Q: The target is a bacterial DUF695 domain-containing protein, with this sequence: MNLKKEQKNNVKKKGVIGRYYQNGQPVIVSFENGLPHTRIRNKYAFLTVISWQYNGATNNGMPNEFENKKMVKFEQAIDSFFEPSENIHWAYNRTGNNLKEFIFYISSQSQFMESFNSILATHERYPIKIKFYEDPNWTELAKLIEDFKN

The starting minibinder is: MRNPVILFKADDGKIIEFSPTLKDGNIEKIIKELKKVSGLDDEQIKSLEKEFKENKYFQIEFLTQLKRLLK

Predicted complex (target, then binder):
Amino acid sequence: MNLKKEQKNNVKKKGVIGRYYQNGQPVIVSFENGLPHTRIRNKYAFLTVISWQYNGATNNGMPNEFENKKMVKFEQAIDSFFEPSENIHWAYNRTGNNLKEFIFYISSQSQFMESFNSILATHERYPIKIKFYEDPNWTELAKLIEDFKN
Amino acid sequence: MRNPVILFKADDGKIIEFSPTLKDGNIEKIIKELKKVSGLDDEQIKSLEKEFKENKYFQIEFLTQLKRLLK
């Protein structure tokens, strides 16, 4: 791989960190700043929202260090398994107001849950809830991208 | 490896963008690069600098997301 080709590929990766306020408290989002082709969107048509409620009352709505370490351990397990595969697509994370959300687009709820349970089988129990929605046009990620345009 | 873009939504809804060249998520370098953004007045810079320096848990979460994107 030559340096010019590698540099161009790195510049094309467009991860974004945004900050806005909700109810007077900061919210941090990280997201893919682009949608894939329509064929991919239609294949990965289920919006998957993993919600992690925490007590951030003394932290301006942010997780404390202990909770953050658990969230990182959780996310690293998910990323390590799914990153080399085409089973899911990470869309965004949202953290603020005592709630962290990990959002993905997936092709199969049953396949996702089977893998998810297998990956976390040896982990402690995390205070998460998982919900699935049909979003074949990826409108939730598109709205977030649009919210951070002038 | 990604080169993250950082976006702040100001109170008037305007988006302030900068693209730090970071390898390890150094908060002081982020603040230094923020001061170079030509669209900000002095009070906006002070406010953002204060947010980064004085809110420990905002800083931890921000760096967590930044380091993940740099991976």

A: Every structure here is computed, and every verdict on binding is a prediction from a modelled interface, not a measurement.

Q: Judge the variant with K to R at position 14 and N to T at position 55: does binding drop?

A: Yes, predicted binding drops, so the starting design remains the running best. Binder position 14 grazes target N150 either way, while loop position 55 loses its faint contact with target N59 and N60. Such small differences hardly explain the result.

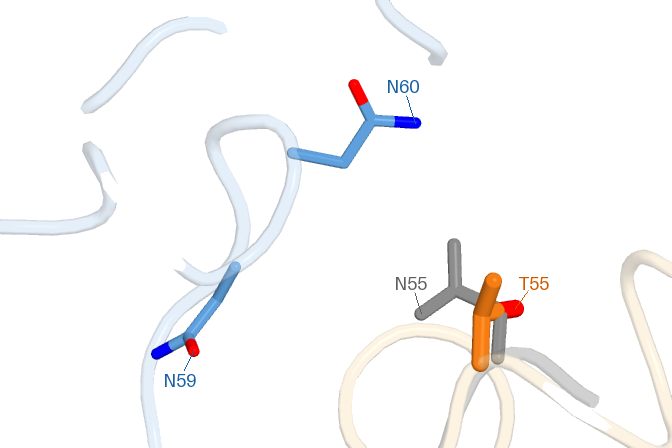
N to T at position 55, with the old side chain gray, the new one orange, and target N59 and N60 blue. Only one of the repeated predictions is pictured each time, with dashes for its possible hydrogen bonds; the discussion ignores those that don't recur across predictions.

Q: What is the net effect of P to E at position 4 and I to M at position 6?

A: A net gain in predicted binding, and both changes are kept. The binder shifts, and its E4 forms a backbone hydrogen bond and a salt bridge with target R19, where proline only brushed target G15. In the first strand, M6 turns a marginal contact with target I17 into a backbone hydrogen bond and packing along I17, G18 and R19. Either change could be responsible.

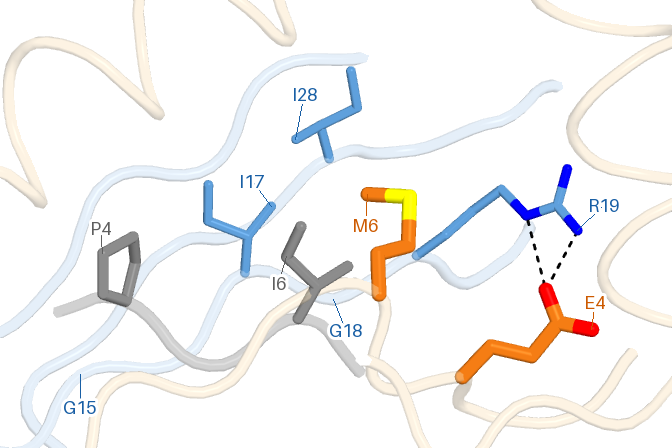
P to E at position 4 and I to M at position 6, with target G15, I17, G18 and R19.

Q: Do L to N at position 48 and K to Y at position 56 reduce affinity?

A: Yes, predicted affinity falls sharply, and neither is kept. Binder Y56 hydrogen-bonds to target E65 but cannot replace lysine's salt bridge. In the second helix, N48 loses a light touch on target R19, and replacing leucine with a polar residue may also unsettle the fold.

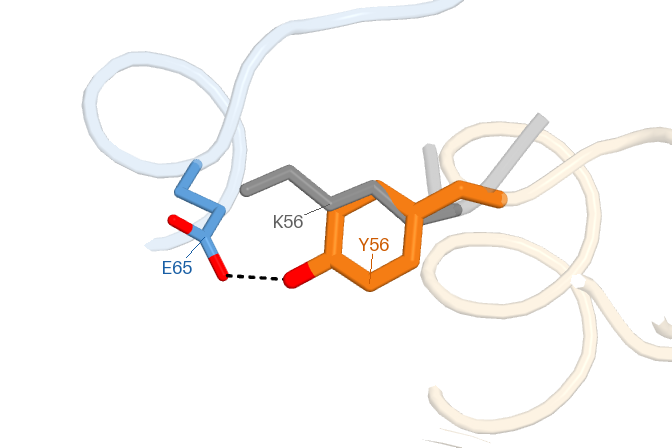
K to Y at position 56, beside target E65.

Q: Judge the variant with M to F at position 6 and K to Q at position 56: does binding drop?

A: Yes, modelled binding drops, and the running best stands. Binder F6 still lies against target I17 but loses methionine's other contacts, including the backbone hydrogen bond. Neutral Q56 gives up the salt bridge to target E65. Both replacements for this lysine remove its charge, which hints that the charge is useful.

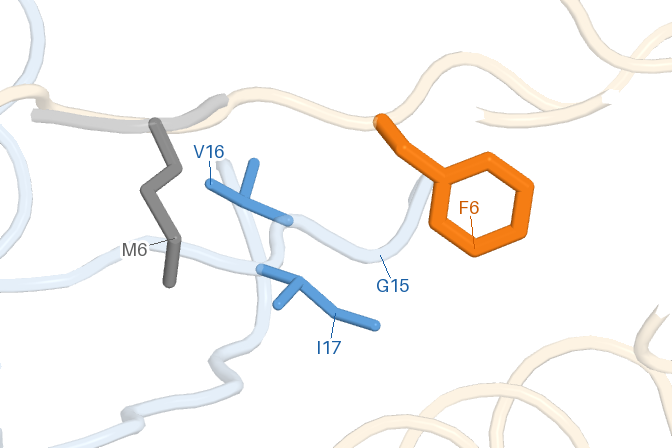
M to F at position 6, with the old binder overlaid on the new pose, near target G15, V16 and I17.

Q: What is the net effect of D to Q at position 11, I to N at position 60 and F to I at position 62?

A: A net loss in predicted binding, so none is kept. The pose shifts, and binder Q11 loses faint contacts with target K12, K13 and K14. In the third helix, polar N60 abandons isoleucine's packing against target E65 and N68, while position 62 moves from target I17 to I28.

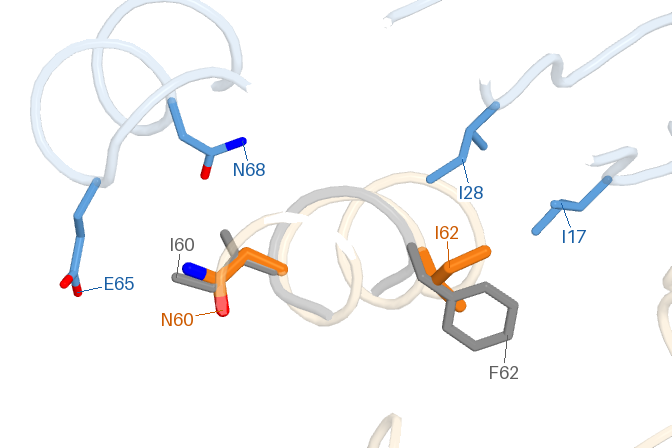
I to N at position 60 and F to I at position 62, with target I17, I28, E65 and N68.

Q: Do M to Q at position 1, F to Y at position 58 and I to V at position 60 reduce affinity?

A: Yes, computed affinity decreases greatly, and the running best stays. The binder shifts, its Q1 loses a glancing contact with target Y21, and the shorter V60 scarcely reaches target N68. Binder Y58 keeps phenylalanine's packing against target R19, P26, I28 and M62, so the contacts reveal no clear cost for its hydroxyl.

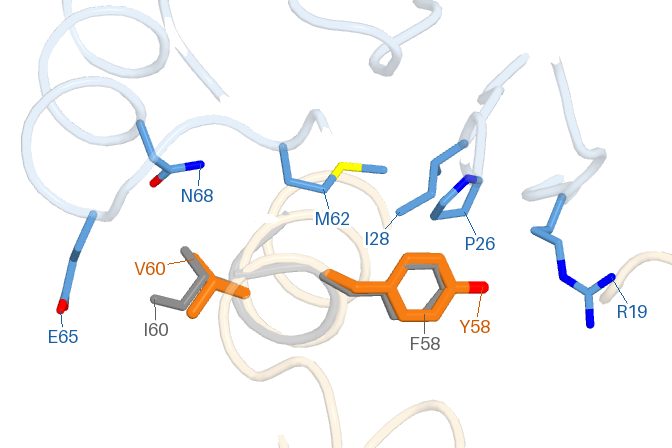
F to Y at position 58 and I to V at position 60, with target R19, P26, I28, M62 and N68.

Q: Judge the variant with D to E at position 11, N to T at position 55 and F to Y at position 58: does binding drop?

A: Yes, predicted binding drops steeply, and the variant is set aside. Binder E11 remains peripheral, T55 loses a hydrogen bond to the backbone of target N59, and the pose moves. Binder Y58 gains a hydrogen bond to target R19, but that does not rescue the combination.

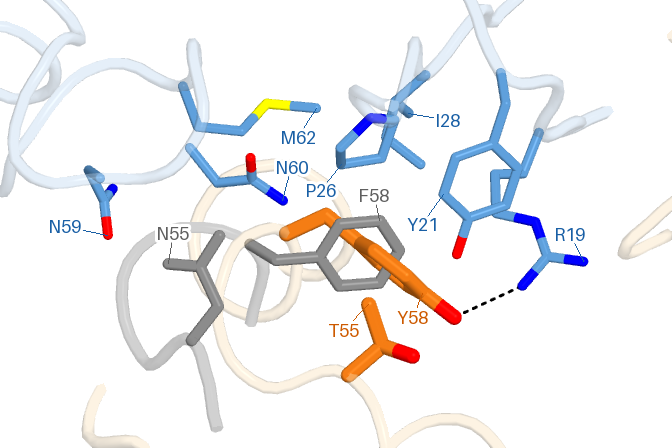
N to T at position 55 and F to Y at position 58, with target R19, Y21, P26 and N59.

Q: What is the net effect of I to V at position 60 and F to V at position 62?

A: A large net loss in modelled binding, so neither stays. Binder V60 only skims target N68, and V62 meets target I28 instead of I17. Both side chains shrink, probably leaving the interface less filled, and valine is also a poor helix former.

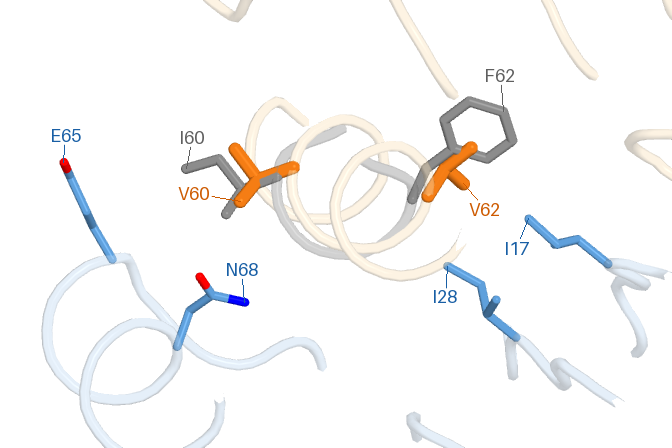
I to V at position 60 and F to V at position 62, with target I17, I28, E65 and N68.

Q: Do L to V at position 7, E to G at position 51 and F to Y at position 58 reduce affinity?

A: Yes, predicted affinity decreases sharply, and all are discarded. Binder V7 keeps its backbone bond to target I17, but G51 loses the salt bridge to target R19, the hydrogen bond to Y21 and the packing against P26. Binder Y58 again bonds to target R19, yet appears in another large loss. Its hydroxyl may suit that largely nonpolar patch poorly, though no variant isolates it.

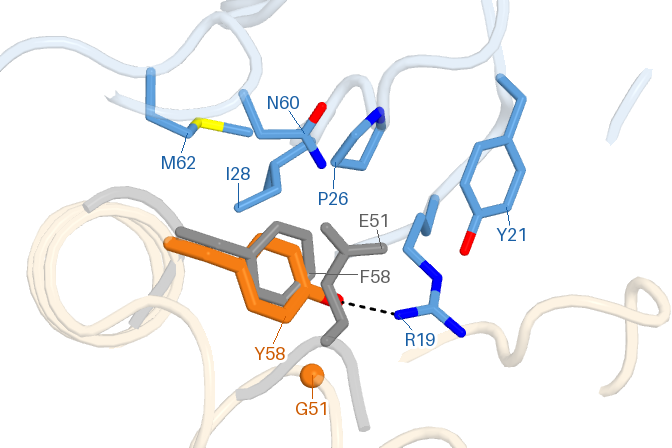
E to G at position 51 and F to Y at position 58, with target R19, Y21, P26 and I28.

Q: Judge the variant with N to W at position 3 and F to K at position 62: does binding drop?

A: Yes, it is predicted to drop heavily, and the running best holds. The binder cannot be placed reliably, so its new contacts are unknown. Previously its N3 touched target D147 and F148, and its F62 rested on target I17. A charge facing that hydrophobic residue could be costly, as could tryptophan's bulk.

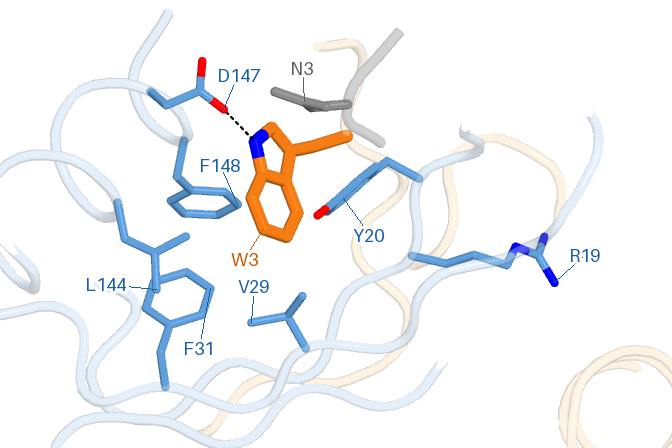
N to W at position 3, with target residues including D147 and F148.

Q: What is the net effect of E to H at position 61 and T to W at position 64?

A: A large net loss in computed binding, and neither is kept. Binder H61 still touches target T95 but loses glutamate's hydrogen bond to it and the salt bridge to target K100. Binder W64 exchanges a hydrogen bond to target N68 for one to E75, and lies against target V72, E75 and Q76. The new packing apparently cannot replace the lost polar pairings.

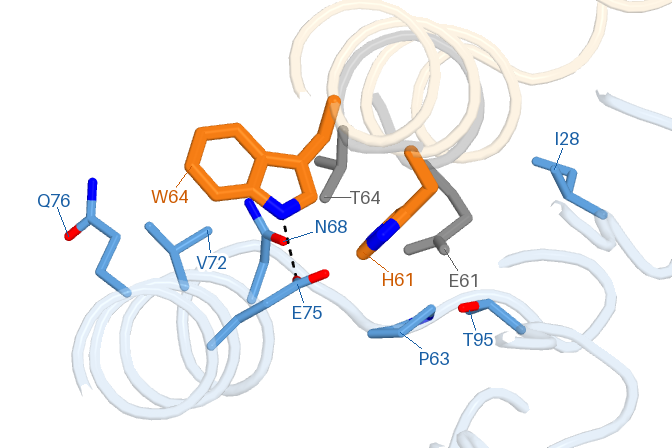
E to H at position 61 and T to W at position 64, with target N68, V72, E75 and T95.

Q: Do E to V at position 4, Y to G at position 57 and I to L at position 60 reduce affinity?

A: No, predicted affinity increases, and this becomes the running best. Binder V4 gives up its bonds to target R19 and packs against I17, G57 loses most of tyrosine's contact with the target loop around N59, and L60 preserves the packing on target E65 and N68. The pose shifts, adding backbone hydrogen bonds from binder N3 and V5 to target G15, and from V5 to target I17. Better strand pairing may explain the gain.

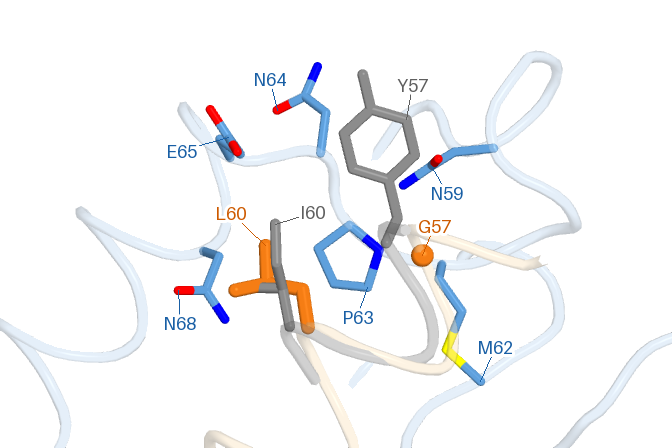
Y to G at position 57 and I to L at position 60, with target N59, N64, E65 and N68.

Q: Judge the variant with D to Q at position 11 and E to Q at position 51: does binding drop?

A: No, modelled binding climbs, and both changes carry forward. Binder Q11 settles against target Y21, which aspartate only grazed. Binder Q51 loses the salt bridge but hydrogen-bonds to target R19 and Y21, suggesting that a neutral polar side chain suffices there.

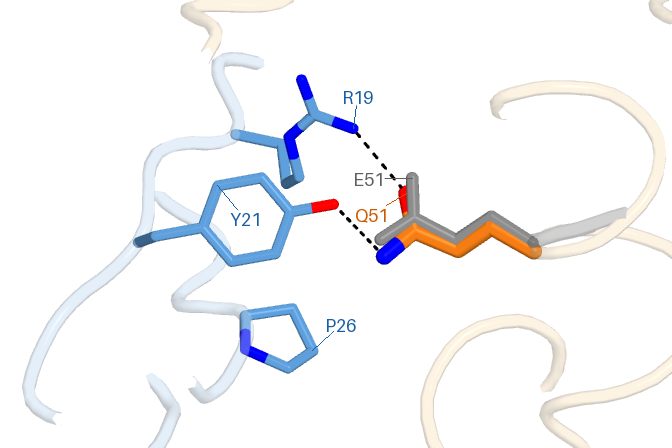
E to Q at position 51, with target R19, Y21 and P26.

Q: What is the net effect of V to T at position 5 and L to V at position 7?

A: A net gain in predicted binding, giving a new running best. The backbone bonds to target G15, I17 and R19 persist, while packing on target K14 and V16 is lost. Threonine and valine both favor strands, which may help, but the contacts do not clearly explain the gain.

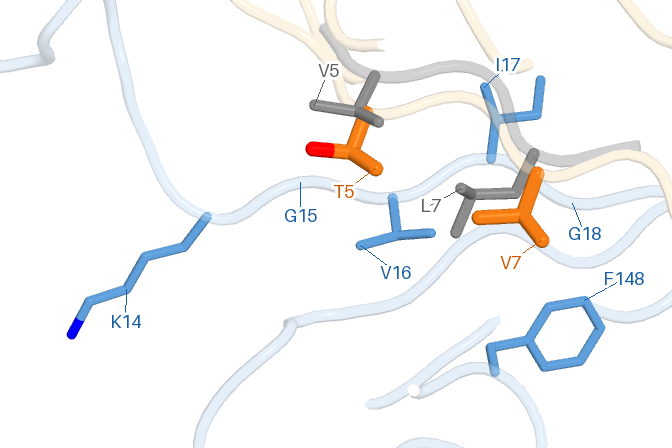
V to T at position 5 and L to V at position 7, with target K14, G15, V16, I17 and F148.

Q: Do M to F at position 1, E to Q at position 17 and F to M at position 62 reduce affinity?

A: Yes, computed affinity falls a long way, and none is kept. Binder F1 merely brushes target K13, and Q17 loses a hydrogen bond to target N150. The binder's M62 touches target I17 and I28 as phenylalanine does, but a flexible chain may fill that space less well than a ring.

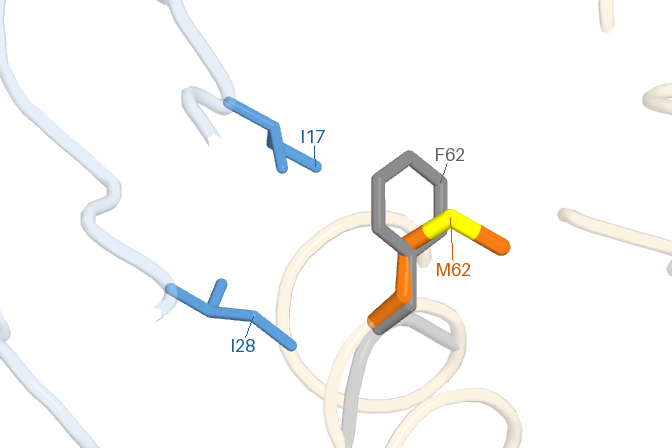
F to M at position 62, with target I17 and I28.

Q: Judge the variant with Q to E at position 65 and K to R at position 71: does binding drop?

A: No, predicted binding holds about steady, and the running best is unchanged. The binder's E65 keeps the hydrogen bonds to target S30 and N93 and gains a salt bridge to K100, perhaps offset by repulsion from target E75. Binder R71 pairs with target D79, where lysine had no stable contact.

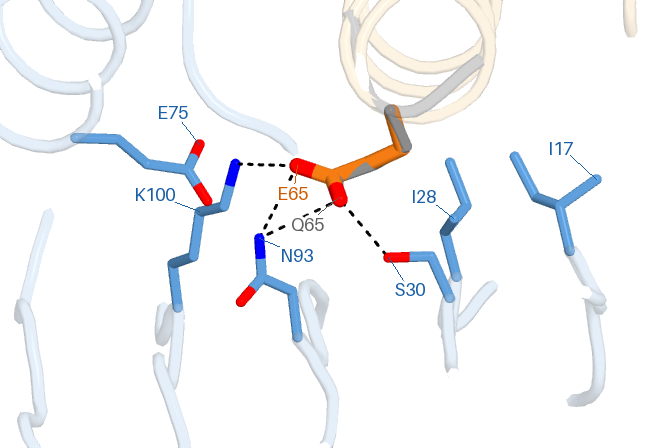
Q to E at position 65, with target S30, E75, N93 and K100.

Q: What is the net effect of E to R at position 17 and K to R at position 71?

A: Essentially no net effect is predicted, so neither is adopted. Binder R17 trades a hydrogen bond to target N150 for one to the backbone of F148. Binder R71 gains salt bridges to target D79 and E83, though such pairs at a chain end may be worth little.

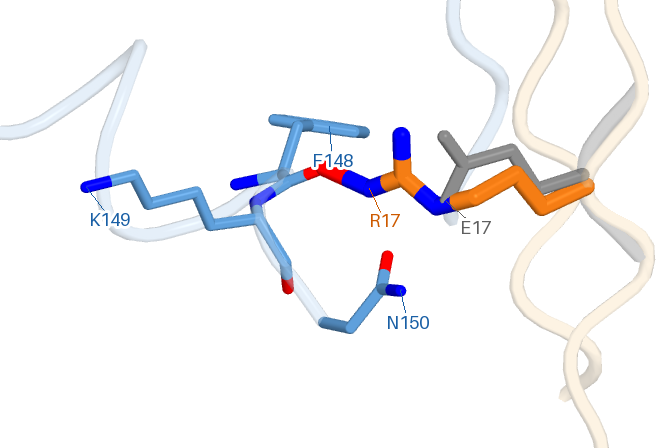
E to R at position 17, with target F148, K149 and N150.

Q: Do E to P at position 17 and L to P at position 69 reduce affinity?

A: Yes, predicted affinity plunges, and both are discarded. The pose shifts, binder P17 loses target N150, and P69 loses leucine's packing against target G15, I17, S30 and W90. Proline lacks a backbone hydrogen-bond donor, so it may also disrupt the binder's second strand and third helix.

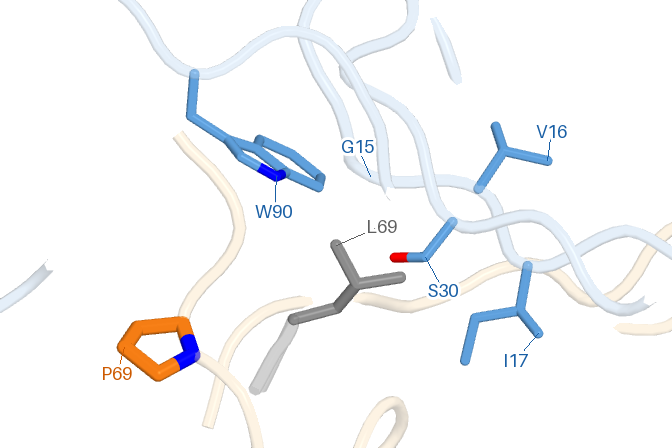
L to P at position 69, with target G15, I17, S30 and W90.

Q: Judge the variant with D to N at position 12 and Q to E at position 65: does binding drop?

A: No, modelled binding stays about level, and the running best remains. Binder position 12 has no lasting target contact either way. The binder's E65 again keeps glutamine's hydrogen bonds and sits near both target K100 and E75, consistent with attraction and repulsion cancelling.

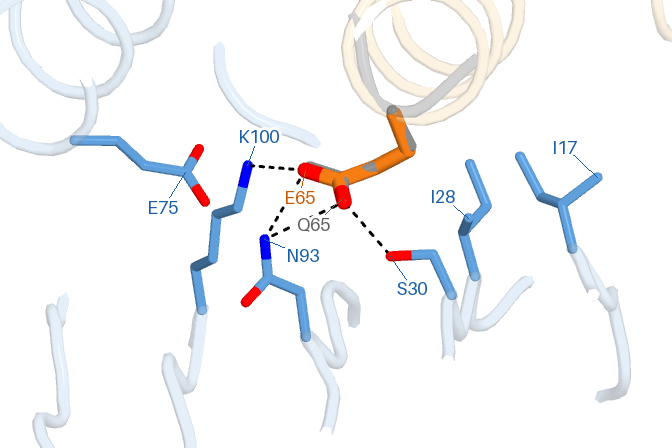
Q to E at position 65, among target S30, E75, N93 and K100.

Q: Which design is best overall?

A: The one with V4, T5, M6, V7, Q11, Q51, G57 and L60. It is predicted to bind far better than the start, with a confidently modelled interface. Its sequence is: MRNVTMVFKAQDGKIIEFSPTLKDGNIEKIIKELKKVSGLDDEQIKSLEKQFKENKGFQLEFLTQLKRLLK

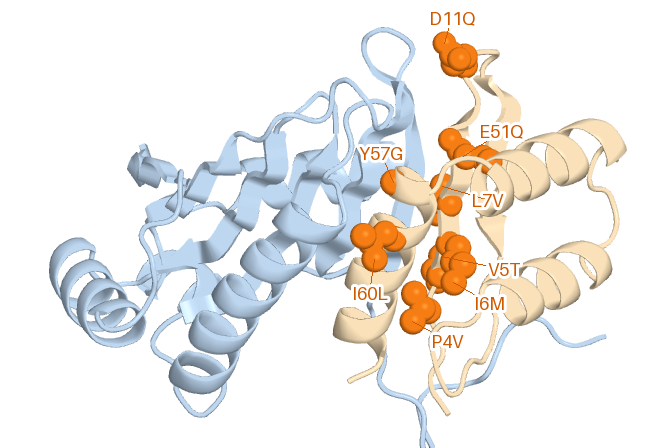
The final complex, with the target pale blue, the binder pale orange and the changed side chains as orange spheres.

Q: What does this target want from a binder?

A: The predictions favor a strand whose positions 5, 7 and 9 pair with the backbone of target G15, I17 and R19, with strand-forming side chains at 5 and 7 and methionine at 6. Nearby, they favor glutamine at 11 against target Y21, and a hydrogen-bonding side chain at 51 for target R19 and Y21.

Along the third helix, they favor phenylalanines at 58 and 62 over target P26, I28 and I17, leucine at 60 against target E65 and N68, and leucine at 69 beside target W90. Polar partners complete that face: binder E61 for target T95 and K100, T64 for target N68, glutamine or glutamate at 65 for target S30 and N93, and the unvaried R68 for target E75 and D79.

The predictions disfavor tyrosine at 58, valine or asparagine at 60, nonaromatic residues at 62, loss of the charges at 56 and 61, and proline within the second strand or third helix. Extra salt bridges from position 71 bring no evident benefit. Every variant combines changes, so these preferences for single positions remain inferences.